Q: The target is a stress-response A/B barrel domain-containing protein from Xylariales, possibly just one domain of it.

Target sequence: MQFKQLLFTAIGALMASTATAAPTNAAPAIRQTDTQVTHFVSFEFLANQTQSDIDDVITRFLSLKDNCKKPDGSTYILTVSGGTNNSPTDRNGGFTHAWTNTFSSLDDRNYYLFEDPYHLAFEADMVYHLQDAFAFDFLPSTYQTLEELEIEGLD

Starting minibinder: QDLAELIIRHLNFDDAADVRAFADFLAELIEGLRAEGLSAEEINEQVLAIIRELYEIAEAEDNPGGERFFRRLLEWFERRSRELRRARRRRQ

How does the starting design sit?

A: Every structure and binding effect here is a computational prediction, not a measurement. The binder rests mainly on target helices. Its second helix runs along the target's Y128, D125, A121, L120 and P117, ending with a hydrogen bond from binder R34 to target Y111. Its fourth helix covers the target's V127, A124, E123 and F114, while binder L3 and F25 meet a hydrophobic patch around target L7 and I11.

Q: What would you expect A23P to do to the strength of binding?

A: Probably weaken it greatly. Binder A23, in the second helix, sits against target A121 and D125. Proline adds A124, but the pose shifts and the binder's D14 and A16 lose target Y128. Proline cannot donate a backbone hydrogen bond, so it may distort this helix.

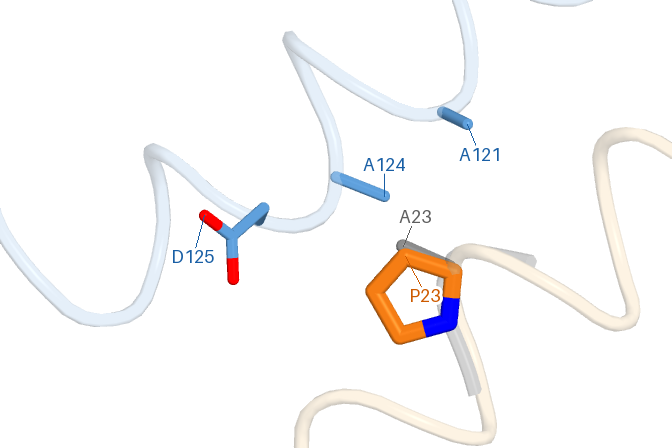
A23P beside target A121, A124 and D125, with the old side chain gray, the new one orange and target residues blue. Each close-up shows one of several predicted models, with close polar atoms joined by dashes; a bond that most other predictions lack is treated as absent in the text.

Q: Does W76L damage the interface?

A: No, binding likely holds. In the fourth helix, the tryptophan lies against target E123 and hydrogen-bonds to it. Leucine keeps only the packing, and binder D14 loses its backbone bond to target Y128. Neither bond seems essential, but the starting design remains the running best.

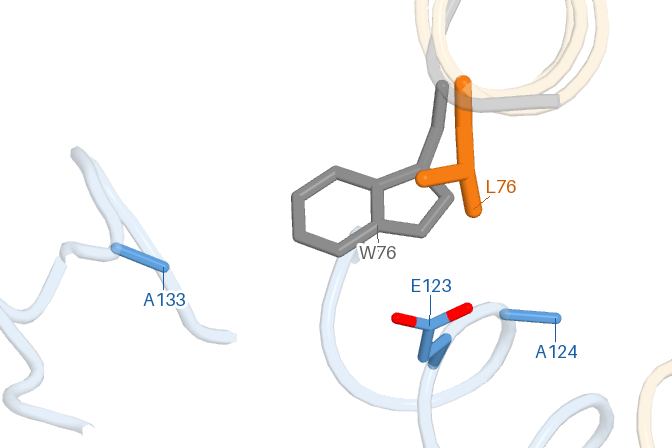
W76L with target E123, A124 and A133.

Q: Does E75R favour or disfavour binding?

A: It is predicted to disfavour it. This fourth-helix position has no lasting contact with the target as either residue, and binder L3 even gains target A10. The contacts don't explain the decline.

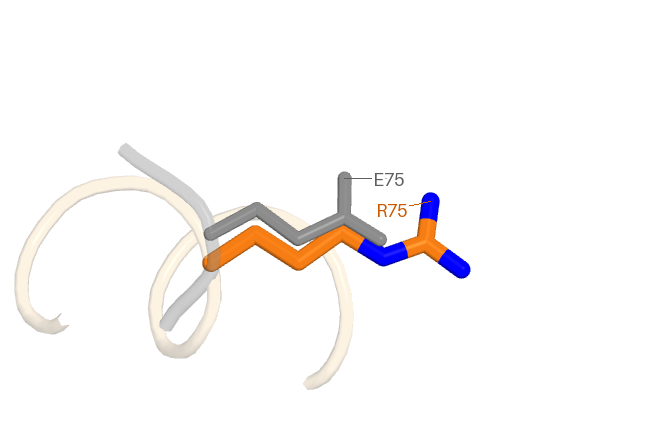
E75R, with no target residue near enough to draw.

Q: What should R20K with E83Y do to binding?

A: Probably weaken it greatly. In the second helix, lysine keeps a positive charge near target R60 but loses arginine's packing against it. In the fourth, tyrosine keeps target F114, adds N110 and hydrogen-bonds to E115. Yet the binder moves, its I30 leaving target P117 and its R34 losing the bond to Y111. Local gains may come at the expense of the overall fit, though neither swap can be singled out.

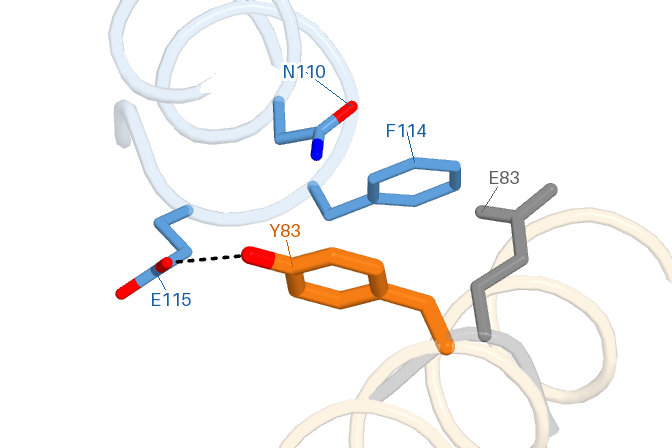
E83Y with target N110, F114 and E115, the old binder overlaid on the new pose.

Q: Do A21P and E31M together harm the interface?

A: Yes, binding likely suffers badly. Both lie in the second helix, where A21 has no steady partner and E31 rests on target P117. The variant cannot be placed with confidence, so its contacts are unknown. Proline disrupting the helix is plausible, but E31M could contribute.

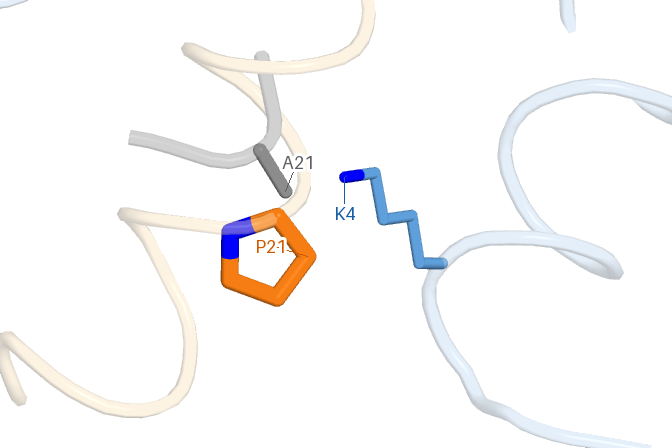
A21P with target K4.

Q: Is L84M favourable or unfavourable for binding?

A: It is predicted to be favourable, and becomes the running best. Both side chains reach from the fourth helix to target F114. Methionine is longer and more flexible, and its sulfur often pairs well with aromatic rings, so it may fit there more closely. Elsewhere, binder E28 gains target F8 and binder F25 leaves L7.

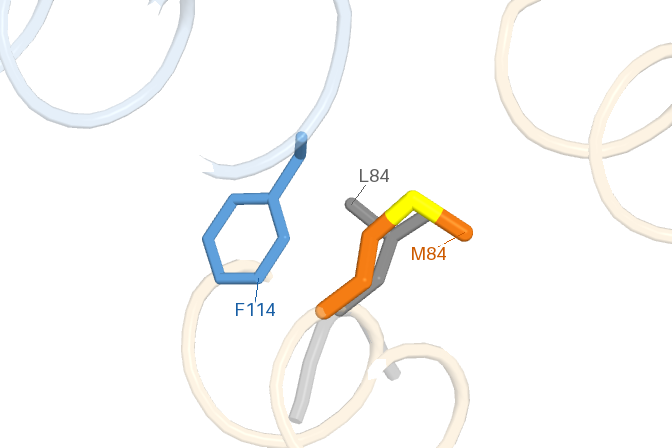
L84M with target F114.

Q: With M84 in place, what do you expect from F13R and E28F?

A: Probably weaker binding. Binder F13, in a loop, only grazes target Y128, and arginine finds no stable partner. In the second helix, E28 lies against target F8, but phenylalanine loses that contact. An aromatic neighbour is apparently no guarantee that a new ring will fit, though either swap could be responsible.

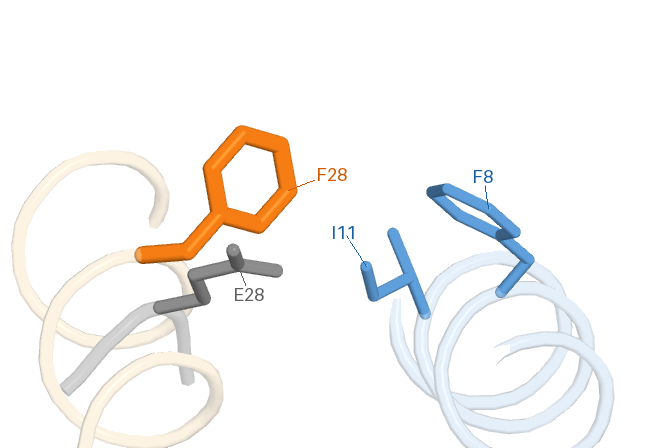
E28F with target F8 and I11.

Q: Does A23P damage the interface on this running best?

A: Yes, binding likely suffers badly. Proline again adds target A124 to A121 and D125, while binder D14 and A16 lose Y128. Binder F25 and L29 gain contacts on the target's F3, L7 and I11 patch, but these apparently cannot make up for a disturbed second helix.

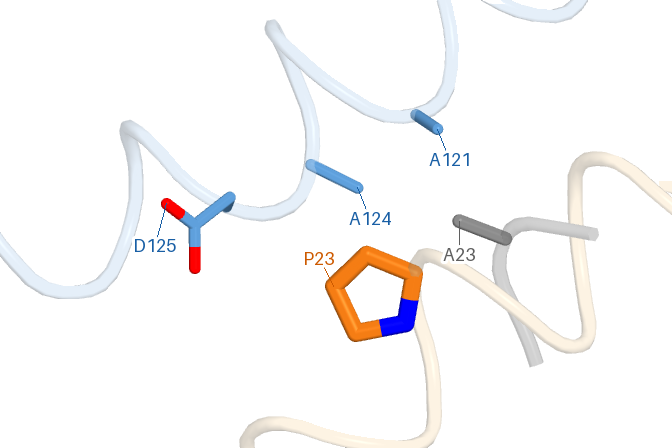
A23P with target A121, A124 and D125.

Q: Does A17S combined with A23P favour or disfavour binding?

A: It is predicted to disfavour it, though less severely than A23P alone. Early in the second helix, serine loses alanine's faint contact with target K4. Proline has the same neighbours as before, the pose shifts, and binder D14 and A16 again lose target Y128. The contacts don't show why the penalty is smaller.

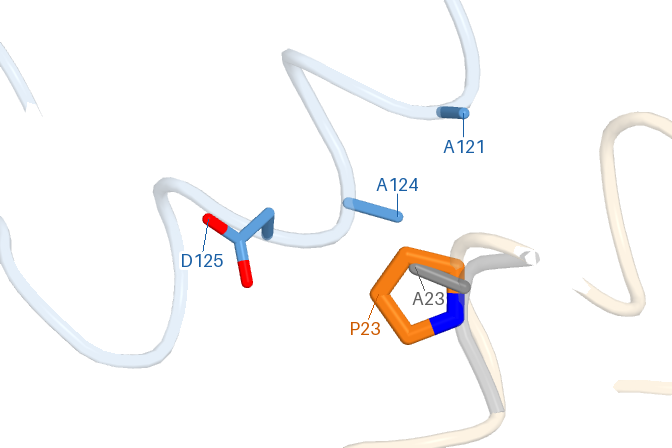
A23P with target A121, A124 and D125, the old binder overlaid on the new pose.

Q: How would L11P with F69H affect binding strength?

A: They would probably weaken it greatly. Binder L11, in a loop, rests on target F3, and F69, in the fourth helix, on target V127. Neither replacement keeps its contact, and the binder shifts. A new salt bridge from binder R20 to target D56 seems poor compensation for the lost hydrophobic packing, though the two swaps' effects can't be separated.

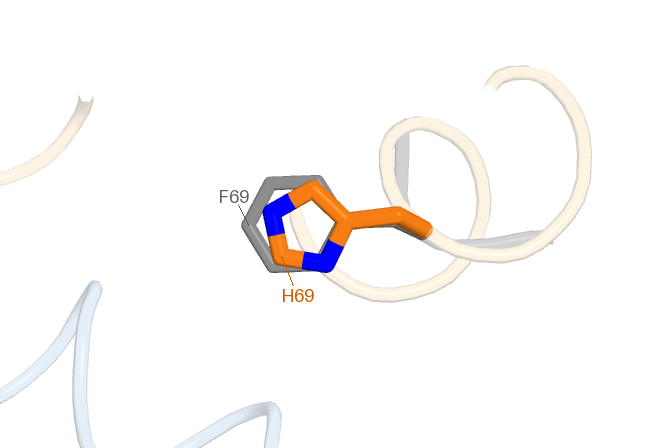
F69H, the old binder overlaid on the new pose, with no target residue near enough to draw.

Q: Do V19D and A40N hurt the interface?

A: Yes, binding likely suffers badly. In the second helix, aspartate still meets target Y128, but puts a charge where valine offered a nonpolar surface. In the third, asparagine keeps alanine's contact with target E115 and adds a hydrogen bond. Meanwhile, binder A16 loses target Y128 and binder R34 loses Y111. Burying the aspartate may be costly, but that swap isn't tested alone.

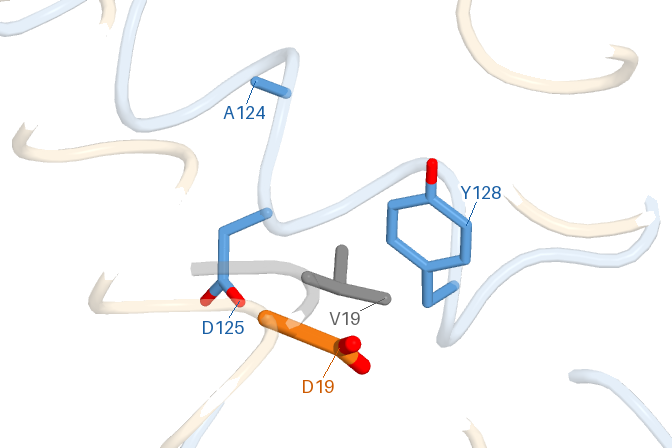
V19D with target A124, D125 and Y128.

Q: Do L26P and L33F favour or disfavour binding?

A: They are predicted to disfavour it strongly. Both are in the second helix. Proline presses on target A124, which leucine only brushes, and phenylalanine keeps the contact with target M15. The pose changes, however, and binder D14, A16 and V19 all lose target Y128. A kink from proline or crowding from the ring could be the cause.

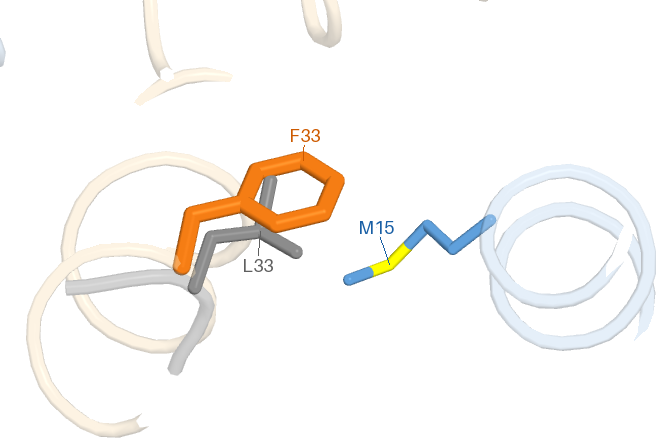
L33F with target M15, the old binder overlaid on the new pose.

Q: What would you expect from W76L together with F77L?

A: Probably stronger binding, and both swaps join M84 in the running best. In the fourth helix, W76's packing on target E123 gives way to light leucine contacts with E123 and V127. Position 77 just grazes target L120 either way. The contacts don't explain the gain. W76L alone changes little on the starting design, which hints at F77L or the pairing, perhaps through packing within the binder.

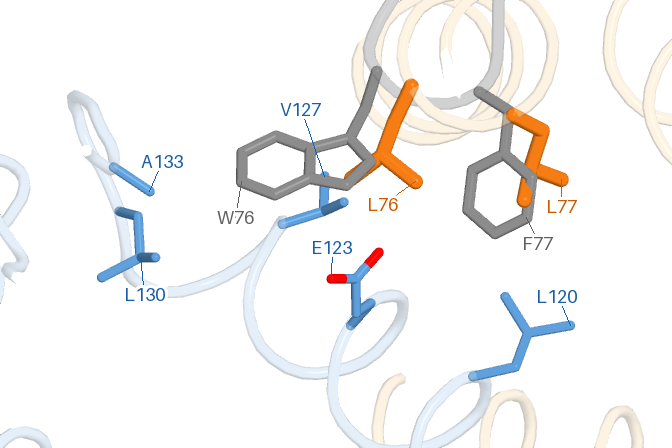
W76L and F77L with target L120, E123, V127, L130 and A133.

Q: Is F25M damaging to the interface?

A: No, binding likely holds, and the running best is unchanged. In the second helix, phenylalanine touches target I11, while methionine also reaches L7 and F8 as the pose shifts. This hydrophobic patch seems to accept either side chain, without rewarding the wider contact.

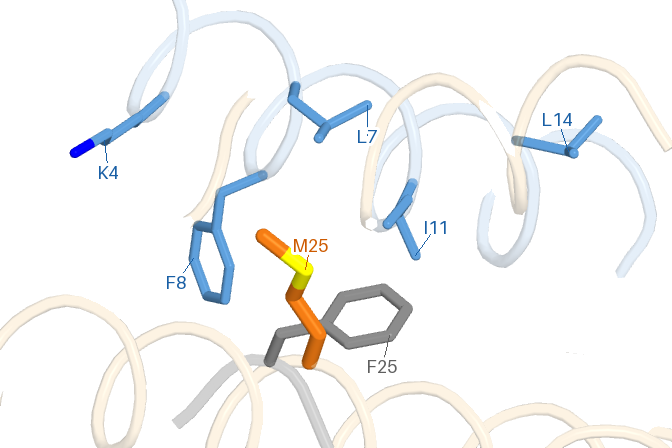
F25M with target K4, L7, F8, I11 and L14.

Q: Does M84L favour or disfavour binding?

A: It is predicted to disfavour it, so methionine stays. Leucine still meets target F114, and no contacts change elsewhere. The preference now shows in both directions, suggesting that what matters is how well the side chain fits the ring.

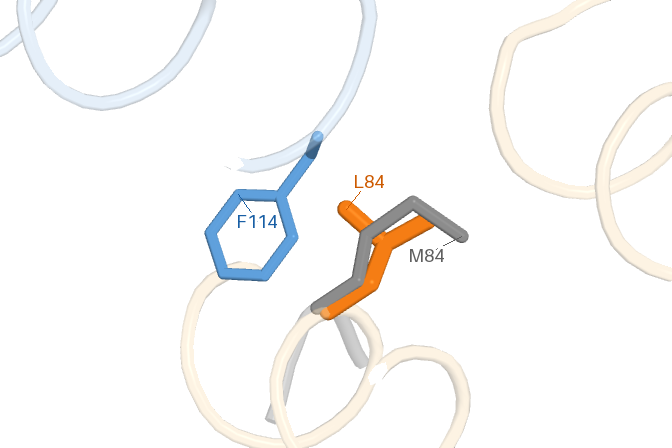
M84L with target F114.

Q: What is A23M likely to do to binding?

A: Probably weaken it greatly. Methionine keeps target A121 but trades D125 for L120 and A124. The binder shifts, its A16 losing target Y128, its I30 losing L120 and its R34 losing Y111. Methionine suits helices, so backbone distortion is unlikely to be the whole story at this position. It and proline are both bulkier than alanine, which suggests there is little room.

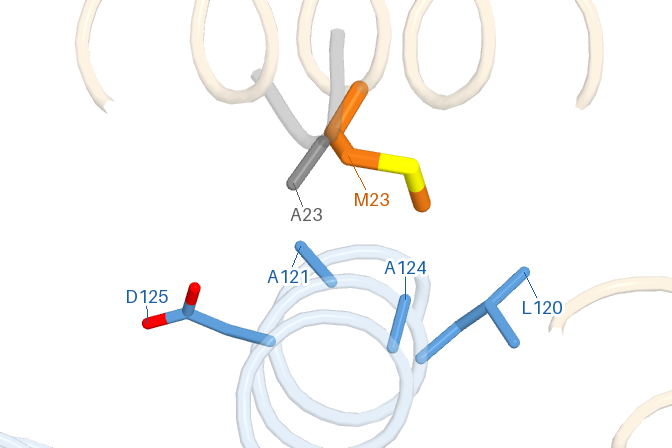
A23M with target L120, A121, A124 and D125.

Q: Do L11I and A16G compromise the interface?

A: No, binding likely holds, though neither swap is carried forward. In the loop, isoleucine keeps leucine's contact with target F3. In the second helix, glycine replaces alanine's packing on target Y128 with a backbone hydrogen bond. Both partners remain engaged, which may be why little changes.

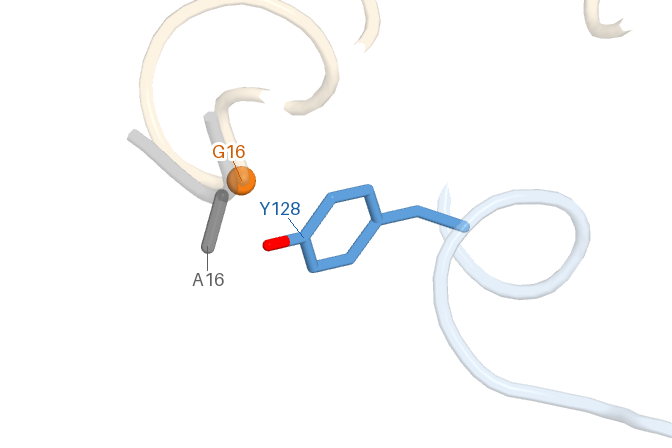
A16G with target Y128.

Q: Does S39A favour or disfavour binding?

A: It is predicted to do neither, and the running best stands. This loop position makes no steady target contact as serine or alanine. A salt bridge appears between binder R91 and target D107, with no evident benefit.

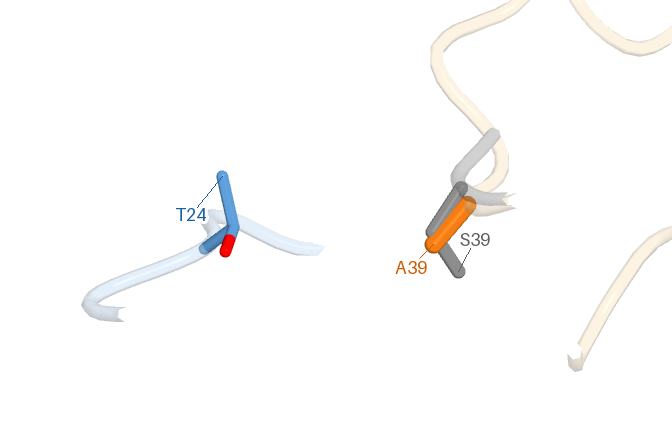
S39A with target T24.

Q: Which design comes out best overall?

A: The one carrying W76L, F77L and L84M, all in the fourth helix. It is predicted to bind better than the start, and its interface is modelled with confidence.

Final sequence: QDLAELIIRHLNFDDAADVRAFADFLAELIEGLRAEGLSAEEINEQVLAIIRELYEIAEAEDNPGGERFFRRLLELLERRSREMRRARRRRQ

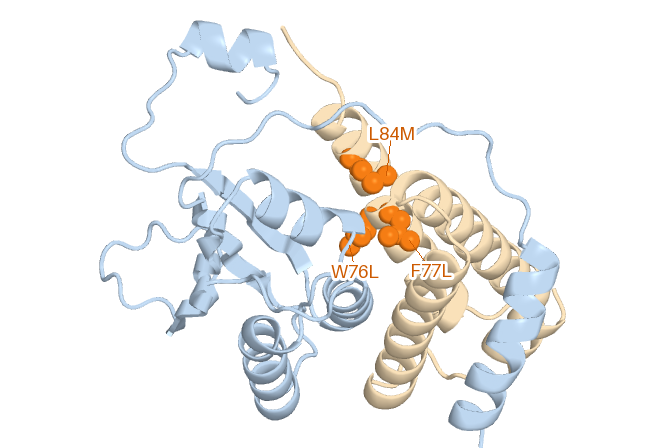
The whole final complex, with the target pale blue, the binder pale orange and side chains that differ from the start as orange spheres.

Q: What does this target want from a binder?

A: The predictions favour an unbroken second helix lying close against the target. That means binder A16 and V19 at target Y128, a small alanine at 23 against A121 and D125, I30 on P117 and L120, and R34 hydrogen-bonded to Y111.

On the fourth helix, they favour methionine over leucine at 84, joining R80 and E83 around target F114, and leucines together at 76 and 77. Binder F69 and L73 provide nonpolar cover for target V127 and A124. The target's F3, L7 and I11 patch seems more forgiving, accepting leucine or isoleucine at binder position 11 and phenylalanine or methionine at 25.

They argue against proline in the second helix and extra bulk at 23. Less certainly, since these swaps come in pairs, they argue against a charge at 19 and losing the hydrophobic contacts at 11 and 69. New hydrogen bonds or salt bridges do not by themselves improve predicted binding, and variants that gain them while losing established packing often fare much worse.